Scientist: The target is a YCII-related domain-containing protein from the Terrabacteria group, possibly just one domain of it, and the binder is an antibody Fv.
Target: MRYMLTFYAIEDEWMALPQSEREAGVADIGKWFAEHAGSGRIVEGHRLARGTKTVRLGRVRKKDLPMVSDGPFIEAKESVGSYAVVDVKDEDEAIAIAKRWPGGGAVEVRPVAD
Starting design: VH: DVQLQESGPSLVKPSQTLSLTCSVTGDVSDDYASSWIRKFPGNRLEYMGYVNYDGRTYYNPSLKSRISITRDTSKNQYYLDLNSVTTEDTATYYCANGILEYWGQGTLVTVSA VL: DIVLTQSPATLSVTPGNSVSLSCRASQSGGLFLHWYQQKSHESPRLLIKFISQRASGIPSRFSGSGSGTDFTLSINSVETEDFGMYFCQQRNGDLFTFGGGTKLEIK

Modelled complex:
Amino acid sequence: MRYMLTFYAIEDEWMALPQSEREAGVADIGKWFAEHAGSGRIVEGHRLARGTKTVRLGRVRKKDLPMVSDGPFIEAKESVGSYAVVDVKDEDEAIAIAKRWPGGGAVEVRPVAD
Amino acid sequence: DVQLQESGPSLVKPSQTLSLTCSVTGDVSDDYASSWIRKFPGNRLEYMGYVNYDGRTYYNPSLKSRISITRDTSKNQYYLDLNSVTTEDTATYYCANGILEYWGQGTLVTVSA
Amino acid sequence: DIVLTQSPATLSVTPGNSVSLSCRASQSGGLFLHWYQQKSHESPRLLIKFISQRASGIPSRFSGSGSGTDFTLSINSVETEDFGMYFCQQRNGDLFTFGGGTKLEIK
Repeated sequence: MRYMLTFYAIEDEWMALPQSEREAGVADIGKWFAEHAGSGRIVEGHRLARGTKTVRLGRVRKKDLPMVSDGPFIEAKESVGSYAVVDVKDEDEAIAIAKRWPGGGAVEVRPVAD
Repeated sequence: DVQLQESGPSLVKPSQTLSLTCSVTGDVSDDYASSWIRKFPGNRLEYMGYVNYDGRTYYNPSLKSRISITRDTSKNQYYLDLNSVTTEDTATYYCANGILEYWGQGTLVTVSA
Repeated sequence: DIVLTQSPATLSVTPGNSVSLSCRASQSGGLFLHWYQQKSHESPRLLIKFISQRASGIPSRFSGSGSGTDFTLSINSVETEDFGMYFCQQRNGDLFTFGGGTKLEIK
């Protein structure tokens, strides 16, 4: 079964760390990816650049005019920094992988419908 | 550290099944994905497929009708079967674990009449 | 289909000089871009994993960079032991693709 793991981080907390600790954190994230890719669990992974834009489409099946704005749909101090897709036996395994994420913040675990 | 070694025939006749074994020693883990890769004459590498930590498999679509990869975790071995070989299957065959960081030494398999 | 195009096909260099090897992917595979070295009669050796991370035991003269579809392996101050074939490899979902390789040879 496939799950999307979305990794949320608080950039200010990362930038408050000394540079050596930020570099160690990035290395730990690399080790996490290597371990779970090595088992065949991680099948896709991307780091996301800054510069989120939101396209608001309005009501479902109504022909409302689209609007484009800078920033995420819901403004929060957490933002998506990366994502992975994992292919595992069940949700408990996906959560176990997510618990070992060394980047801090939060990880959303969502099943892929198809 | 992990060591891998391929074993099996060096010569196979056309239309037969090529069968190879990968033996894994050293710092062995059941949690690795286990892959087969081949190198053709002319230095072209082709990824053939893997068996993941829980026994599920993926095969290169170009080989899907002819390939089978299996594992025996109690022996720390995994296996390649390639059916209905032709001379175009002549290559050096490698086994590899993980994200392909641990490779066997390779075994040359020649397919000829 | 995913294609990895490596260039140049052959690169002649005098030991001590630095070189850059190119790998261009037809589609992005995200973080799953790795570099391998293969010397004559040897197995491939992982050099760089996940675009820019040196594998264990790899000298610091090797470095990787790039993003999206355009990637570079750099070798600072090439040593005689560095001559051989270099391959990039991408994973995109379940598709694993190797580049055609670059031969690094003595000038």
Where does it sit?

Colleague: Across a helix bearing F33, A34, A37, G38 and S39, the loop G40 to I42, and the strand V43 to R47, with R2, D87, K89 and E93 nearby. All structures and outcomes here are computed predictions, not measurements. Numbering runs sequentially along each chain, and residues without a chain label are the target's.

Scientist: The first trial makes light-chain F to D at position 50 in CDR-L2 and G to A at position 93 in CDR-L3. What happens?

Colleague: It ranks far lower, with no reliable placement. Light-chain F50 lies against F33 and A34, a nonpolar patch that probably suits aspartate poorly, but the change at light-chain G93, beside V43, could also matter.

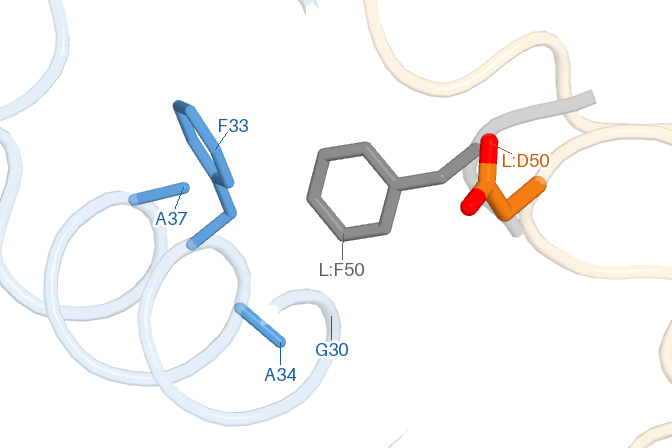
Light-chain F50D near G30, F33, A34 and A37, with the old side chain gray, the new one orange and target residues blue. Each close-up shows one of several predicted models, with close polar atoms joined by dashes; only those that persist from model to model count as bonds in the text.

Scientist: What about heavy-chain Y to R at position 53 in CDR-H2, with light-chain G to E at 30 and F to W at 32 in CDR-L1, and F to P at 50?

Colleague: That also ranks far lower, and the docking is uncertain. Heavy-chain Y53 normally rests against S39 and R41 and hydrogen-bonds to E93. Arginine might be repelled by R41, but the light chain also changes where it meets the helix and strand.

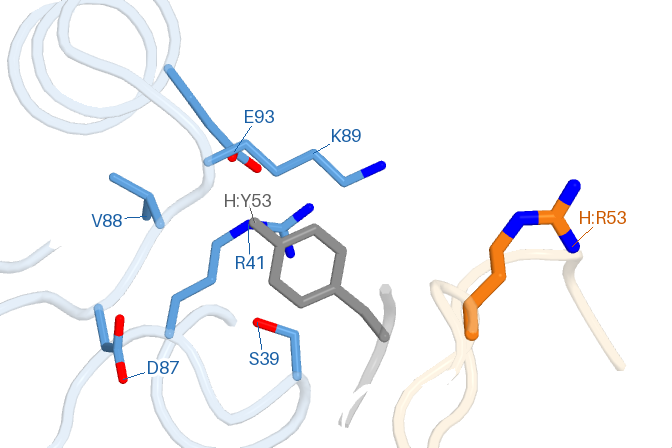
Heavy-chain Y53R, overlaid on the earlier pose, with S39, R41, D87, V88, K89 and E93.

Scientist: And light-chain F to L at position 32 with D to Y at 94 in CDR-L3?

Colleague: The pair ranks higher and becomes the current lead. Leucine keeps phenylalanine's contacts with I42 and E44 but leaves A37. Tyrosine trades aspartate's salt bridge with R2 for contact with V43 and a hydrogen bond to D87. Light-chain G93 also gains a backbone hydrogen bond with V43, so the loops may fit the strand better, though neither mutation is isolated.

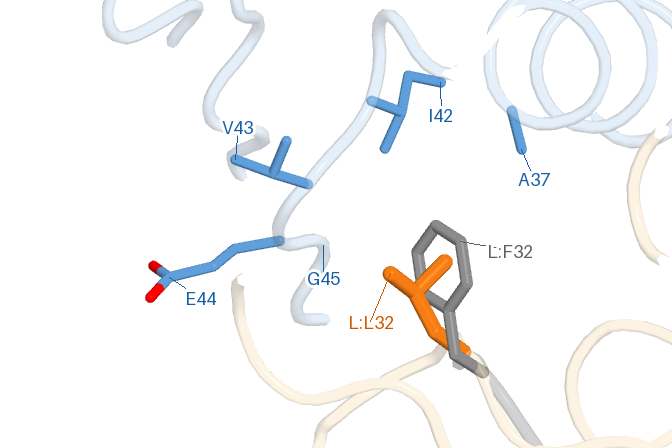
Light-chain F32L with A37, I42, V43, E44 and G45.

Scientist: How does heavy-chain Y to L at position 32, in CDR-H1, fare?

Colleague: It ranks higher and is carried forward. Tyrosine only grazes G38 and S39, whereas leucine settles against G38. Glycine leaves the helix backbone exposed, and the smaller side chain may approach it more easily.

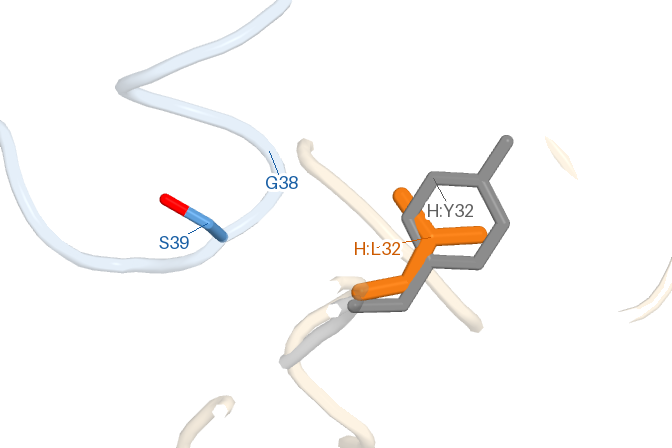
Heavy-chain Y32L beside G38 and S39.

Scientist: Next is light-chain L to S at position 31, in CDR-L1, plus F to L at 50.

Colleague: This ranks far lower than the current lead. Serine keeps the backbone bond with G45 and adds its own, but loses leucine's packing against F33, G45, H46 and R47. At light-chain 50, leucine still meets F33 and A34 but not A37. The added bond apparently cannot repay the lost packing.

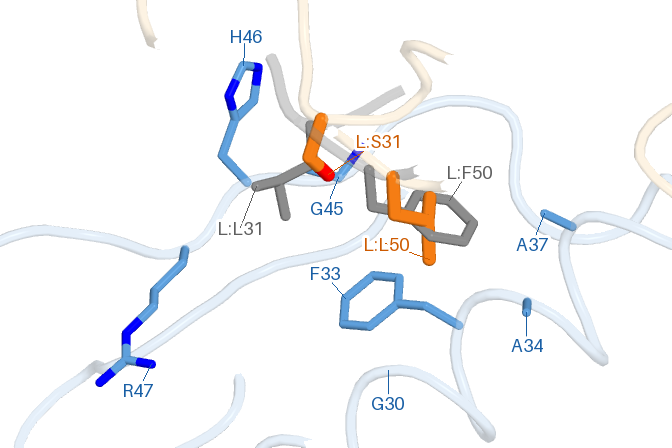
Light-chain L31S and F50L with G30, F33, A34, A37 and G45 to R47.

Scientist: Take heavy-chain D to Y at position 54 in CDR-H2, with light-chain G to A at 30, L to G at 31 and N to G at 92 in CDR-L3.

Colleague: The result ranks far lower, with no dependable complex. Heavy-chain D54 touches K89, while light-chain G30 and N92 only skim the strand. Removing the light-chain L31 side chain from F33 and H46 is a plausible cause, but unproven.

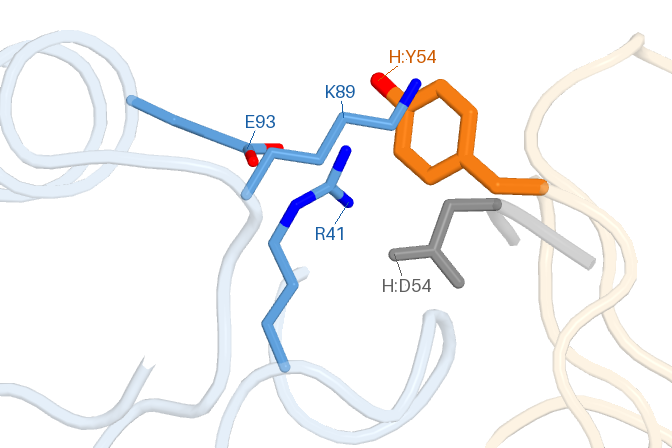
Heavy-chain D54Y, overlaid on the earlier pose, near R41, K89 and E93.

Scientist: Suppose heavy-chain Y to R at position 53 comes with light-chain L to V at 31, L to P at 32 and N to D at 92?

Colleague: Far lower again, and its position is unresolved. Besides replacing the tyrosine that bonds to E93, this alters both CDR-L1 leucines along the strand. Proline may distort that loop, and aspartate may be repelled by E44.

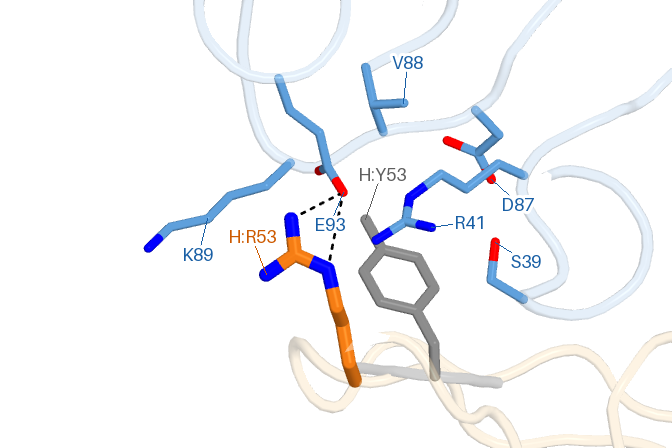
Heavy-chain Y53R with S39, R41, D87, V88, K89 and E93.

Scientist: What of light-chain L to I at position 31 and N to S at 92?

Colleague: They rank higher, giving a new current lead. Isoleucine preserves leucine's packing and backbone bond with G45, and serine, like asparagine, just brushes V43 and E44. The contacts don't explain the gain.

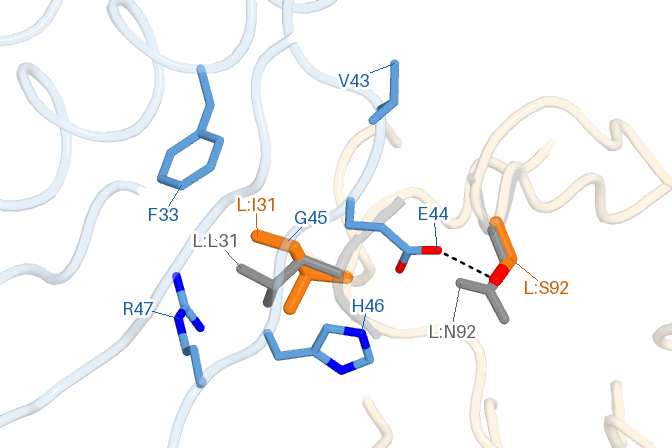
Light-chain L31I and N92S with F33 and V43 to R47.

Scientist: Now heavy-chain D to A at position 54 and R to K at 56 in CDR-H2, with light-chain Q to L at 53 in CDR-L2 and L to R at 95 in CDR-L3?

Colleague: The set ranks higher, and all are kept. Alanine sits against K89, which aspartate by now only grazes, and lysine retains arginine's salt bridge with D87. Light-chain 53 loosens its contact with G30, and light-chain 95 has no lasting contact either way. Light-chain R91 gains a hydrogen bond to the I42 backbone and heavy-chain A33 gains contact with S39, but the credit cannot be divided.

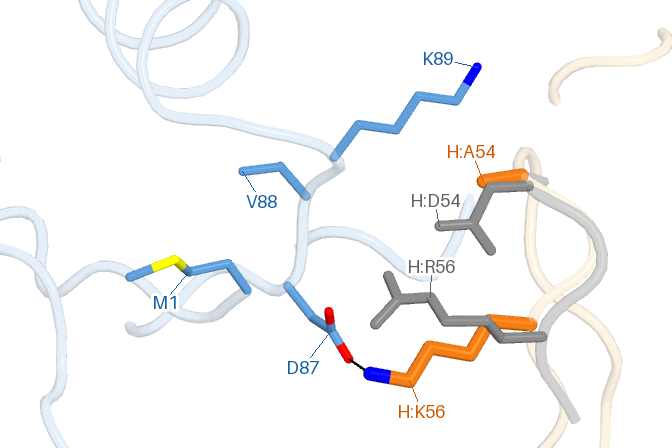
Heavy-chain R56K and D54A with M1, D87, V88 and K89.

Scientist: Another trial combines heavy-chain D to M at position 31 in CDR-H1 with light-chain I to N at 31, L to K at 53 and Y to V at 94.

Colleague: It ranks far lower and cannot be placed reliably. Methionine cannot form aspartate's salt bridge with R41, valine cannot make tyrosine's hydrogen bond to D87, and asparagine puts a polar group beside F33. Any of these could contribute.

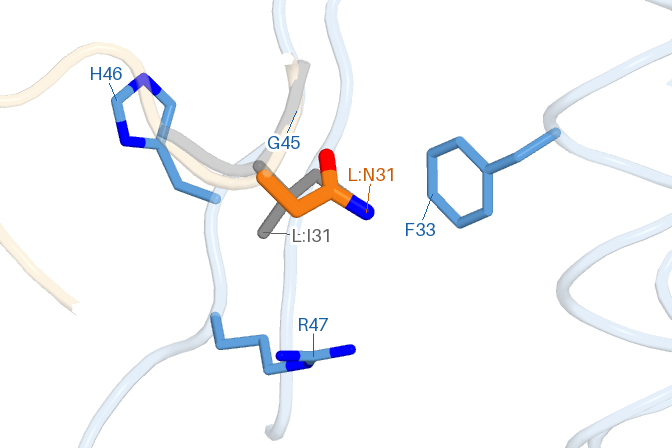
Light-chain I31N, overlaid on the earlier pose, with F33, G45, H46 and R47.

Scientist: How about heavy-chain G to S at position 98 in CDR-H3 and light-chain S to Y at 92?

Colleague: Together they rank far lower. Where glycine skims G38, the new serine contacts it and bonds to the A37 backbone, but heavy-chain A33 loses its backbone bond with G38. In the current lead, light-chain S92 and the G93 backbone hydrogen-bond to E44; with tyrosine leaning on E44, those bonds disappear. Added bulk may displace both loops.

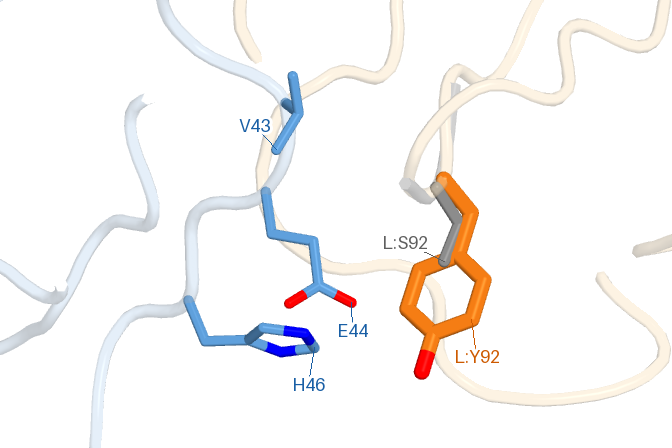
Light-chain S92Y with V43, E44 and H46.

Scientist: And heavy-chain L to M at position 32 with Y to I at 50 in CDR-H2?

Colleague: This variant ranks far lower. Both positions now touch the target only lightly, and the mutations drop faint contacts with S39 and V43 respectively. Elsewhere, heavy-chain I99 moves from A37 to A34, light-chain F50 loses A37, and light-chain R91 loses V43. That suggests a shifted fit, which new contacts with G40 don't offset.

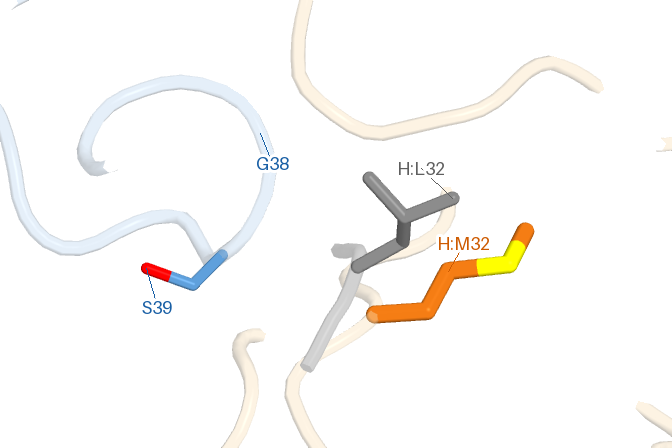
Heavy-chain L32M beside G38 and S39.

Scientist: Consider heavy-chain L to I at position 32, Y to T at 53 and G to E at 98, with light-chain S to M at 92.

Colleague: It ranks far lower, without a trustworthy arrangement. Threonine is probably too short to span R41, K89 and E93 as tyrosine does, glutamate may crowd G38, and methionine lacks the hydroxyl that bonds to E44. Their effects are inseparable.

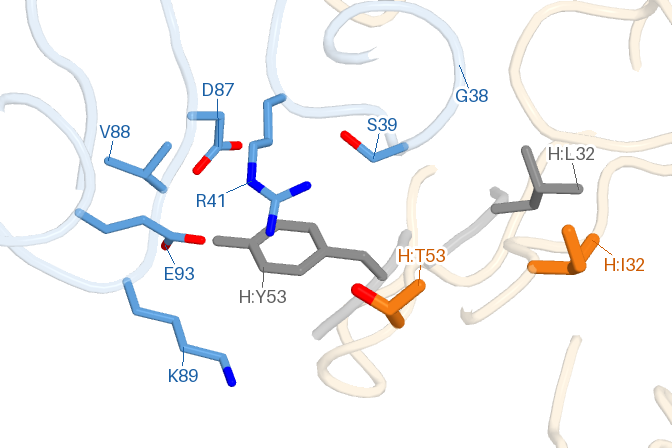
Heavy-chain Y53T and L32I, overlaid on the earlier pose, with G38, S39, R41, D87, V88, K89 and E93.

Scientist: What follows from heavy-chain Y to F at position 53 and light-chain L to I at 32?

Colleague: A far lower rank, and an uncertain docking. Phenylalanine keeps the ring but lacks a hydroxyl to offer E93, while isoleucine reshapes the side chain meeting I42 and E44. Either could be responsible.

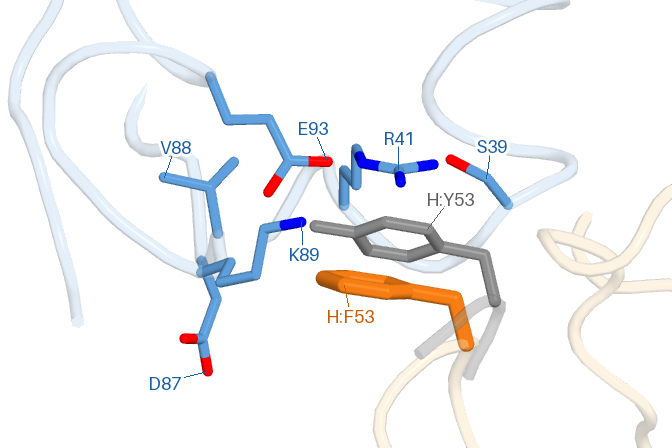
Heavy-chain Y53F with S39, R41, D87, V88, K89 and E93.

Scientist: And light-chain L to I at position 32 alone?

Colleague: That ranks far lower too. Isoleucine keeps E44 but loses I42, perhaps because branching near the backbone alters its reach. This mutation could account for the previous drop, so the value of the tyrosine hydroxyl stays unsettled.

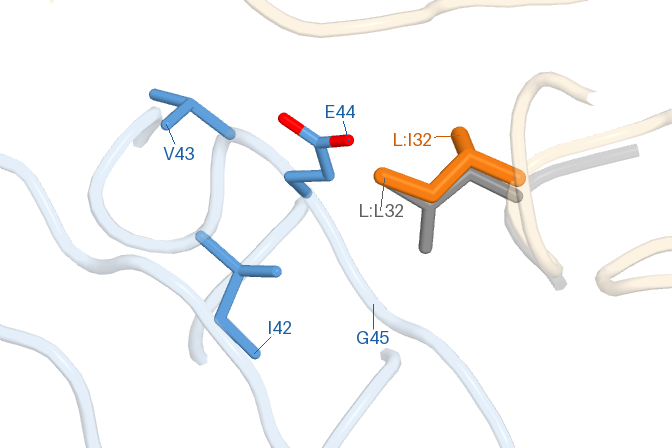
Light-chain L32I with I42, V43, E44 and G45.

Scientist: Which design is best overall?

Colleague: The current lead, with heavy-chain L32, A54 and K56 and light-chain I31, L32, L53, S92, Y94 and R95. It ranks far higher than the start, and its interface is predicted with confidence.
Final design: VH: DVQLQESGPSLVKPSQTLSLTCSVTGDVSDDLASSWIRKFPGNRLEYMGYVNYAGKTYYNPSLKSRISITRDTSKNQYYLDLNSVTTEDTATYYCANGILEYWGQGTLVTVSA VL: DIVLTQSPATLSVTPGNSVSLSCRASQSGGILLHWYQQKSHESPRLLIKFISLRASGIPSRFSGSGSGTDFTLSINSVETEDFGMYFCQQRSGYRFTFGGGTKLEIK

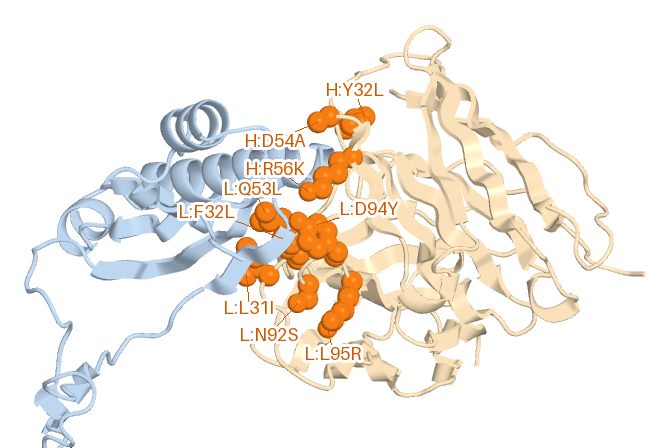
The whole final complex, with the target pale blue, the binder pale orange and side chains differing from the start as orange spheres.

Scientist: So what does this target want?

Colleague: The predictions favor nonpolar side chains along the helix and strand: light-chain I31 against F33 and H46, L32 reaching I42, and F50 over F33, A34 and A37, with heavy-chain I99 at A37 and leucine over tyrosine at heavy-chain 32. Backbone hydrogen bonds join heavy-chain A33 to G38, light-chain G93 to V43 and light-chain I31 to G45. Polar partners complete the fit: heavy-chain D31 for R41, Y53 for E93 and K56 for D87, and light-chain R91 for the I42 backbone, S92 for E44 and Y94 for D87.

The clearest thing to avoid is isoleucine at light-chain 32. On evidence from combined mutations only, the predictions also disfavor polar or tiny residues at light-chain 31, bulk at light-chain 92 or heavy-chain 98, and replacing light-chain F50 or heavy-chain Y53.